The binder covers a surface of short helices, loops and a little strand on the molybdopterin synthase sulfur carrier subunit from a Vulcanimicrobiota bacterium. Alanines and prolines lie there among histidines and acidic side chains.

Target sequence: MRRISSDEAHGFPPDVWYMLEPNMKVTVRFFASHREATGCASYGADVPHGACAADVLSQLCETFPRLQPLAHNAAFAINQTQVAPASPLHDGDELAVLPPMAGG

Starting binder, a 121-residue nanobody (VHH): QVQLVESGGGLVQAGGSLRLSCAASGFLSSDTLTRWYRQAPGKEREWVAAIDNGDGSTYYADSVKGRFTISRDNAKNTVYLQMNSLKPEDTAVYYCNVLDFIGGAFGKRYWGQGTQVTVSA

All structures and binding effects described here are computed, and none is measured. Numbering runs sequentially along each chain and follows no antibody scheme. Each candidate is compared with its parent, the best design so far, and its edits are discarded unless stated otherwise. Edited positions belong to the binder, whose three binding loops are CDR1, CDR2 and CDR3.

## Candidate 1

CDR1 receives S to D at position 30 and R to K at position 35. S30 has no steady contact, while R35 forms a salt bridge with target D55. These edits are predicted to strongly disfavor binding. No reliable pose emerges. Lysine keeps the charge but may lack the reach that the bridge needs.

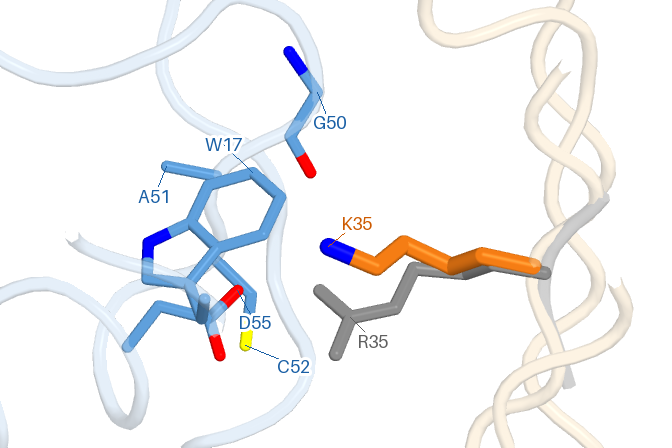
R to K at position 35 on the parent's pose, with the old side chain gray, the new orange, and target W17, G50, C52 and D55 blue. Dashes in these pictures mark polar contacts in a single prediction; some don't hold up in repeat predictions, and the text doesn't count them.

## Candidate 2

R to K at position 35 joins two CDR2 edits, D to N at position 52 and Y to I at position 59. R35 pairs with target D55, D52 grazes A86, and Y59 rests on P88. The predicted consequence is greatly weakened binding. The binder cannot be placed with confidence, and the recurring lysine is a plausible cause.

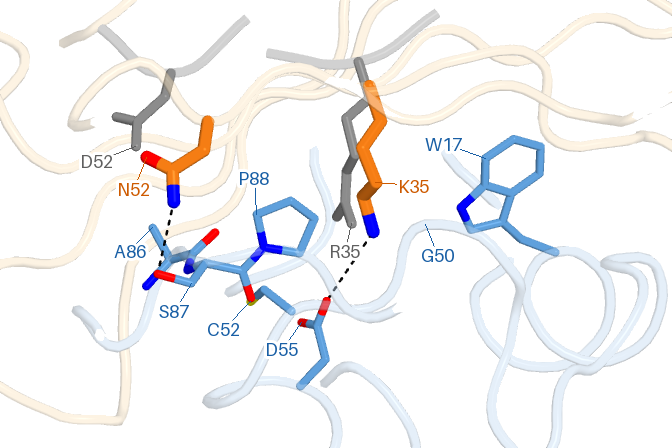
R to K at position 35 and D to N at position 52, near target D55, A86 and P88.

## Candidate 3

CDR3 receives G to T at position 103, R to N at position 109 and Y to D at position 110. G103 brushes target H72, R109 bonds to D55 and the A54 backbone, and Y110 has no regular partner. Much weaker binding is computed, with no dependable pose. Short, neutral asparagine cannot replace arginine's salt bridge, although the other edits may contribute.

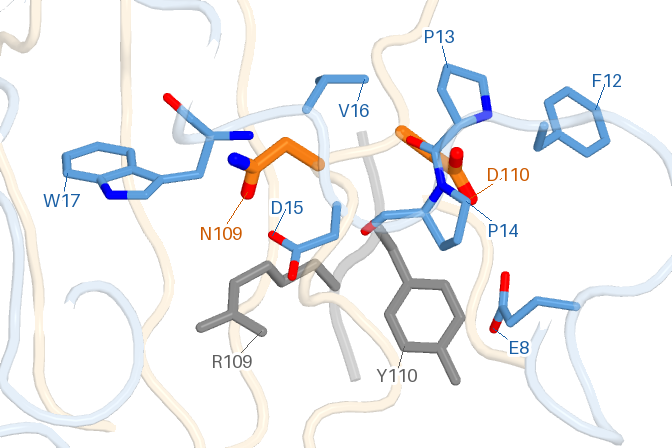
R to N at position 109 and Y to D at position 110 on the parent's pose, with target F12, P13 and W17.

## Candidate 4

The edits are R to K at position 35, the partner of target D55, and D to N at position 52, beside target A86. The expected outcome for target engagement is a large loss. The pose is unresolved even with binder Y59 intact, which narrows suspicion to this pair without separating them.

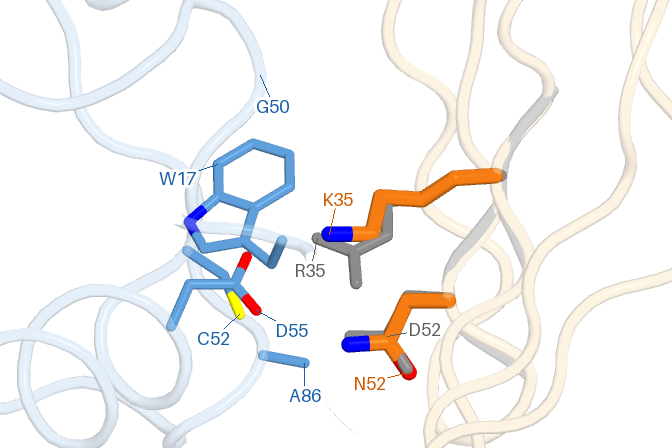
R to K at position 35 and D to N at position 52 on the parent's pose, with target D55 and A86.

## Candidate 5

This candidate carries Y to F at position 59, F to Y at position 101 and A to S at position 105. Y59 lies against target P88, and F101 against A54, P85 and A86. A105 touches target F76 and P85 and shares a backbone hydrogen bond with H72. In the model, the combination strongly disfavors binding and leaves no convincing pose. The new hydroxyls may be costly to bury against nonpolar residues.

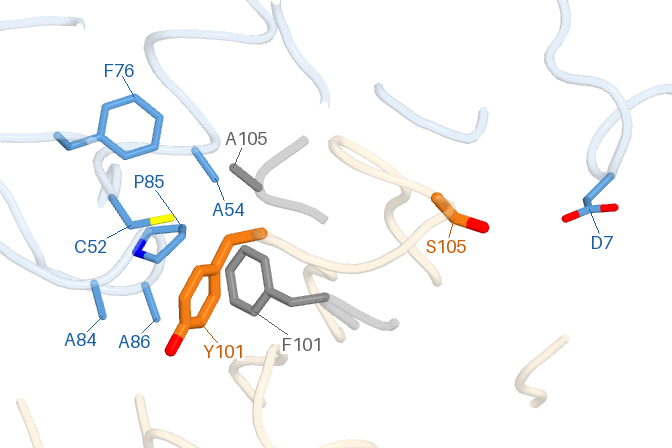
F to Y at position 101 and A to S at position 105 on the parent's pose, with target A54, F76, P85 and A86.

## Candidate 6

The single edit is D to E at position 100, a CDR3 residue without lasting target contact. Its predicted consequence is severely weakened binding, with no reliable placement. The contacts do not explain this. One possibility is that the shorter aspartate supports the loop's shape.

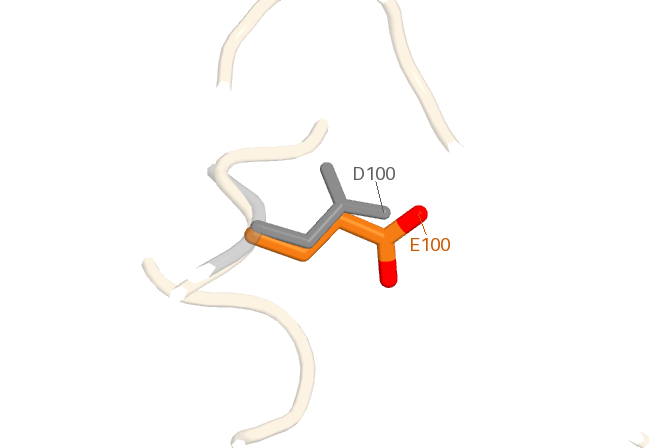
D to E at position 100 on the parent's pose, with no target residue near enough to draw.

## Candidate 7

CDR3 receives G to P at position 107 and K to N at position 108, neither of which steadily touches the target. Much tighter binding is computed, and both edits are carried forward.

The pose shifts and P107 settles against target A54, while N108 has no steady partner. Binder A105 gains contact with target A74, and binder R109 a hydrogen bond to target S58. Proline may both stiffen the loop and supply nonpolar surface, but its effect is not separated from that of N108.

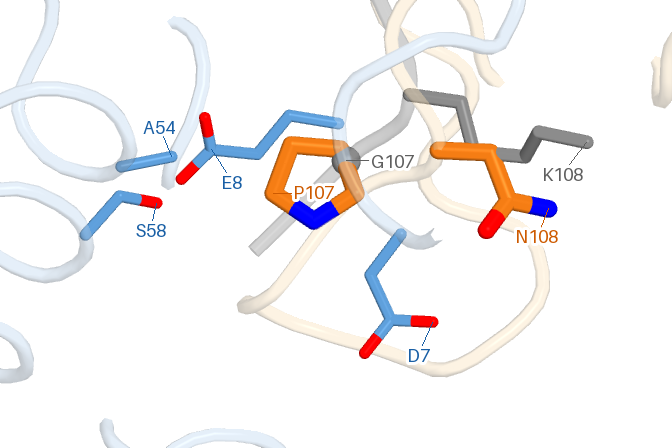
G to P at position 107 and K to N at position 108, with target D7, E8, A54 and S58.

## Candidate 8

R to K at position 35 is made alone. In the new parent, R35 bridges to target D55 and hydrogen-bonds to the G50 backbone. The modelled outcome is a large loss of engagement, without a trustworthy pose. Positive charge therefore seems insufficient here. Arginine's longer side chain and broad guanidinium group probably serve both partners in a way that lysine cannot.

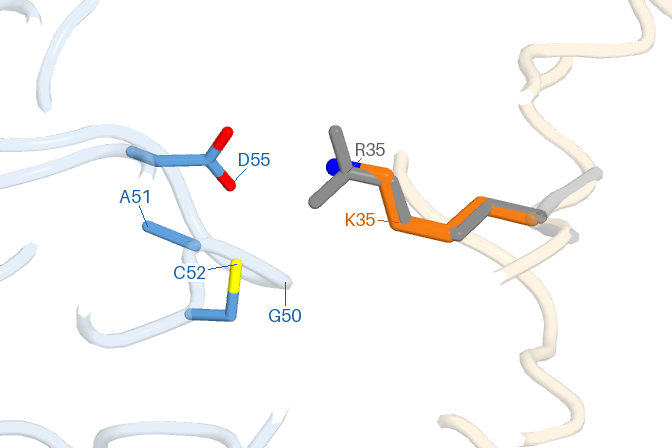
R to K at position 35 on the parent's pose, with target G50, A51, C52 and D55.

## Candidate 9

The edits are R to N at position 109 and Y to S at position 110. R109 engages target D55, S58 and the A54 backbone, whereas Y110 makes no persistent contact. The pair is predicted to disfavor binding heavily, and the binder's placement is uncertain. Removal of arginine's polar network is the likely reason, though a structural role for Y110 remains possible.

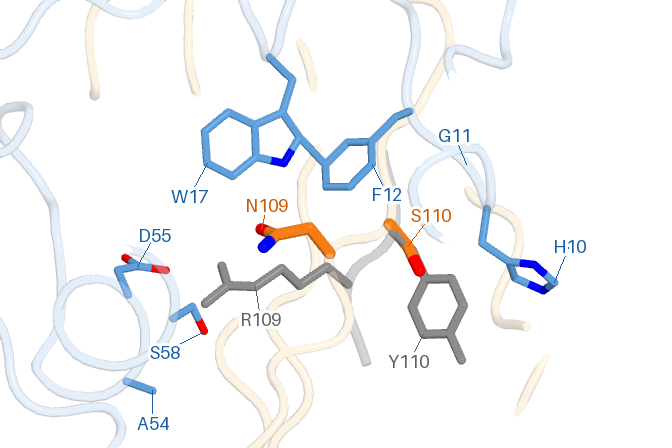
R to N at position 109 and Y to S at position 110 on the parent's pose, with target F12, A54, D55 and S58.

## Candidate 10

This candidate combines L to P at position 33, L to N at position 99 and F to Y at position 106. L33 covers target C52 and A86, L99 skims C52 and D55, and F106 lies against S58, C61, A71 and H72. The computed consequence is greatly weakened binding.

In a shifted pose, P33 keeps leucine's partners, and N99 touches target W17 and hydrogen-bonds to D55, but Y106 has no steady contact. Binder F101 leaves target P85 and A86 for S58, and binder A105 loses its backbone bond to target H72. The new contacts apparently fail to compensate for displacing CDR3.

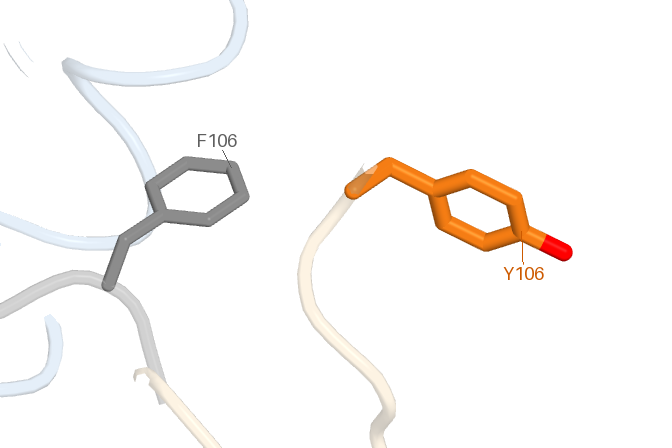
F to Y at position 106, with the parent laid onto the new pose and no target residue near enough to draw.

## Candidate 11

CDR3 receives G to S at position 103, A to L at position 105 and F to Y at position 106. All three parent residues contact target H72. A105 also meets target A74, F76 and P85, and F106 meets S58, C61 and A71. Far weaker binding is computed, and no credible pose results. Leucine may crowd a space suited to alanine, though either accompanying edit could also disturb the loop.

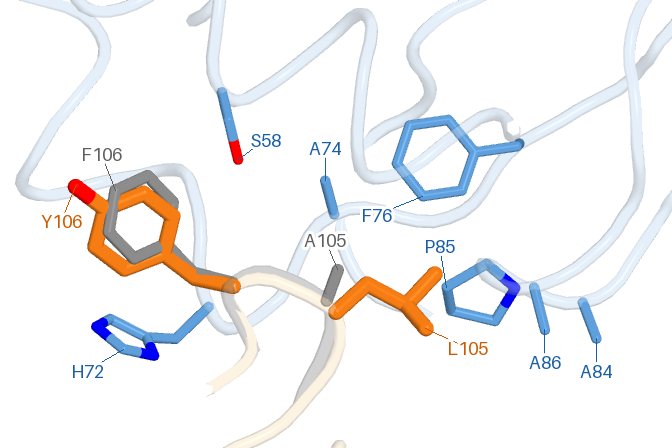
A to L at position 105 and F to Y at position 106 on the parent's pose, with target S58, H72, F76 and P85.

## Candidate 12

D to N at position 52 is made alone, at a residue that lightly touches target A86. The predicted outcome for engagement is an improvement, and the edit is kept. N52 makes the same marginal contact, so the contacts offer no explanation, although shedding a charge beside a nonpolar residue may help. In hindsight, this points to lysine 35 as the liability in candidate 4.

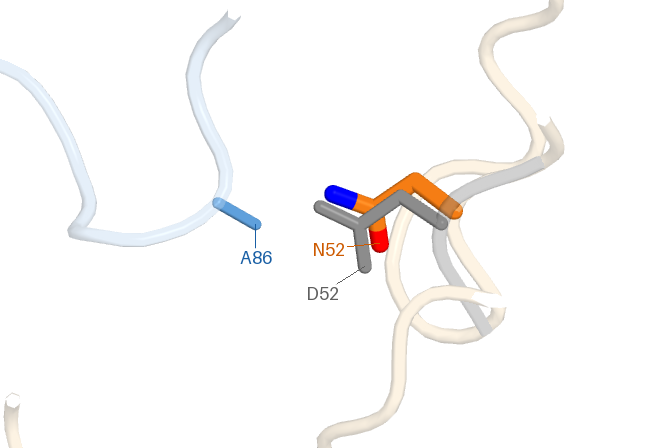
D to N at position 52, beside target A86.

## Candidate 13

The edits are G to R at position 54, Y to R at position 59 and F to V at position 106. G54 has no stable partner, Y59 rests on target P88, and F106 spans S58, C61, A71 and H72. Together the edits favor binding in the model, and all pass into the parent.

R54 grazes target A84, R59 lies along P88 and H90 and hydrogen-bonds to the latter, and V106 retains only A71. As the pose shifts, binder R109 gains a hydrogen bond to the target A54 backbone and loses that to S58. Binder Y95 and A105 part from target F12 and P85, respectively. The attachment to H90 may outweigh these losses, but no edit is tested alone.

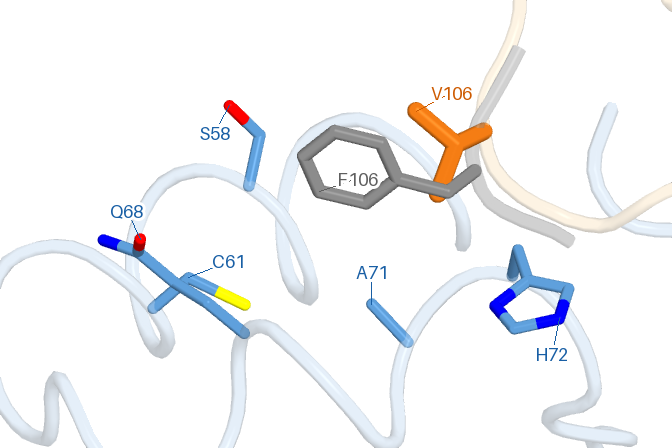
F to V at position 106, with target S58, C61, Q68, A71 and H72.

## Candidate 14

L to I at position 99 accompanies R to K at position 109. L99 just reaches target C52 and D55, while R109 holds D55 and the A54 backbone. The expected consequence is sharply weakened binding, with no well-defined pose. As at position 35, lysine may be unable to reproduce arginine's paired interactions, although isoleucine could share responsibility.

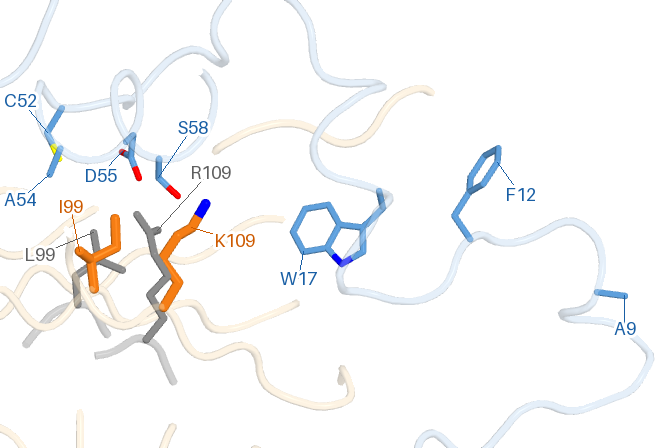
R to K at position 109 and L to I at position 99, with target C52, A54, D55 and S58.

## Candidate 15

The edits are R to Q at position 35 and N to Y at position 52. R35 bonds to target D55 and the G50 backbone, and N52 brushes A86. Computed binding is much weaker, and the binder finds no reliable placement. Neutral glutamine cannot form the salt bridge, which probably matters, and the bulky tyrosine may add strain.

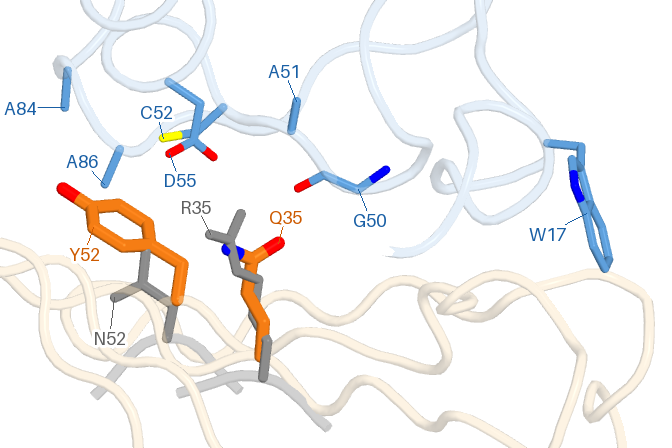
R to Q at position 35 and N to Y at position 52, with target G50, D55, A84 and A86.

## Candidate 16

CDR3 receives L to I at position 99, V to L at position 106 and Y to I at position 110. L99 skims target C52 and D55, V106 touches A71, and Y110 lacks a steady partner. The predicted outcome for engagement is a large loss.

Contacts at positions 99 and 110 are unchanged, but L106 moves to target S58 as the pose shifts. Binder Y37 and R45 gain target L20, and binder P107 gains target S58. Meanwhile, binder L33 loses target A86, and binder R109 its bond to the target A54 backbone. The shift seems to trade central contacts for less useful ones.

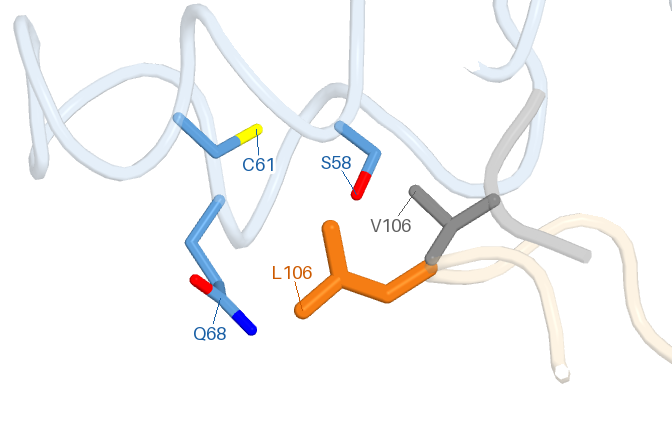
V to L at position 106, with the parent laid onto the new pose beside target S58, C61 and Q68.

## The resulting design

Candidate 13 is the best design overall, with predicted binding far better than at the start. It carries D to N at position 52, G to R at 54, Y to R at 59, F to V at 106, G to P at 107 and K to N at 108.

Final sequence: QVQLVESGGGLVQAGGSLRLSCAASGFLSSDTLTRWYRQAPGKEREWVAAINNRDGSTRYADSVKGRFTISRDNAKNTVYLQMNSLKPEDTAVYYCNVLDFIGGAVPNRYWGQGTQVTVSA

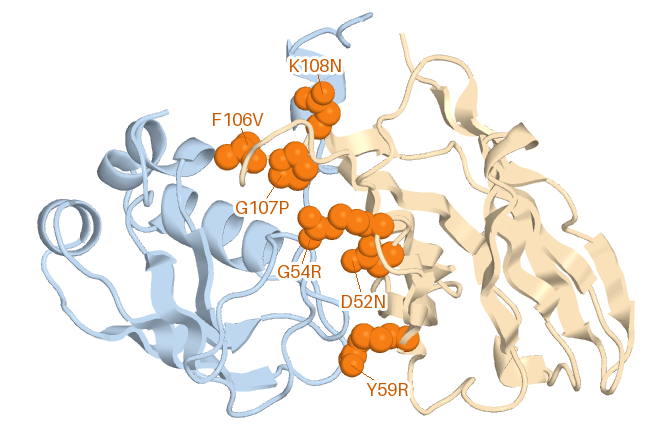
The whole final complex, with the target pale blue, the binder pale orange, and side chains that differ from the start as orange spheres.

The predictions favor arginines at binder positions 35 and 109, each pairing with target D55 while bonding to nearby backbone. The evidence is direct for position 35 and rests on combined edits for 109. Nonpolar binder residues surround this center: L33 on target C52 and A86, W47 on H49 and G50, F101 on A54, P85 and A86, and P107 on A54. The favored design also has a small alanine at 105, bonded through its backbone to target H72, a compact valine at 106, neutral asparagine at 52, and an arginine at 59 that reaches target H90.

The predictions argue against even the conservative substitutions of lysine at binder position 35 and glutamate at 100. Less certainly, because the edits come in groups, they disfavor replacing R109, L99 or Y110, adding hydroxyls at 101, 105 or 106, and placing leucine at 105 or 106.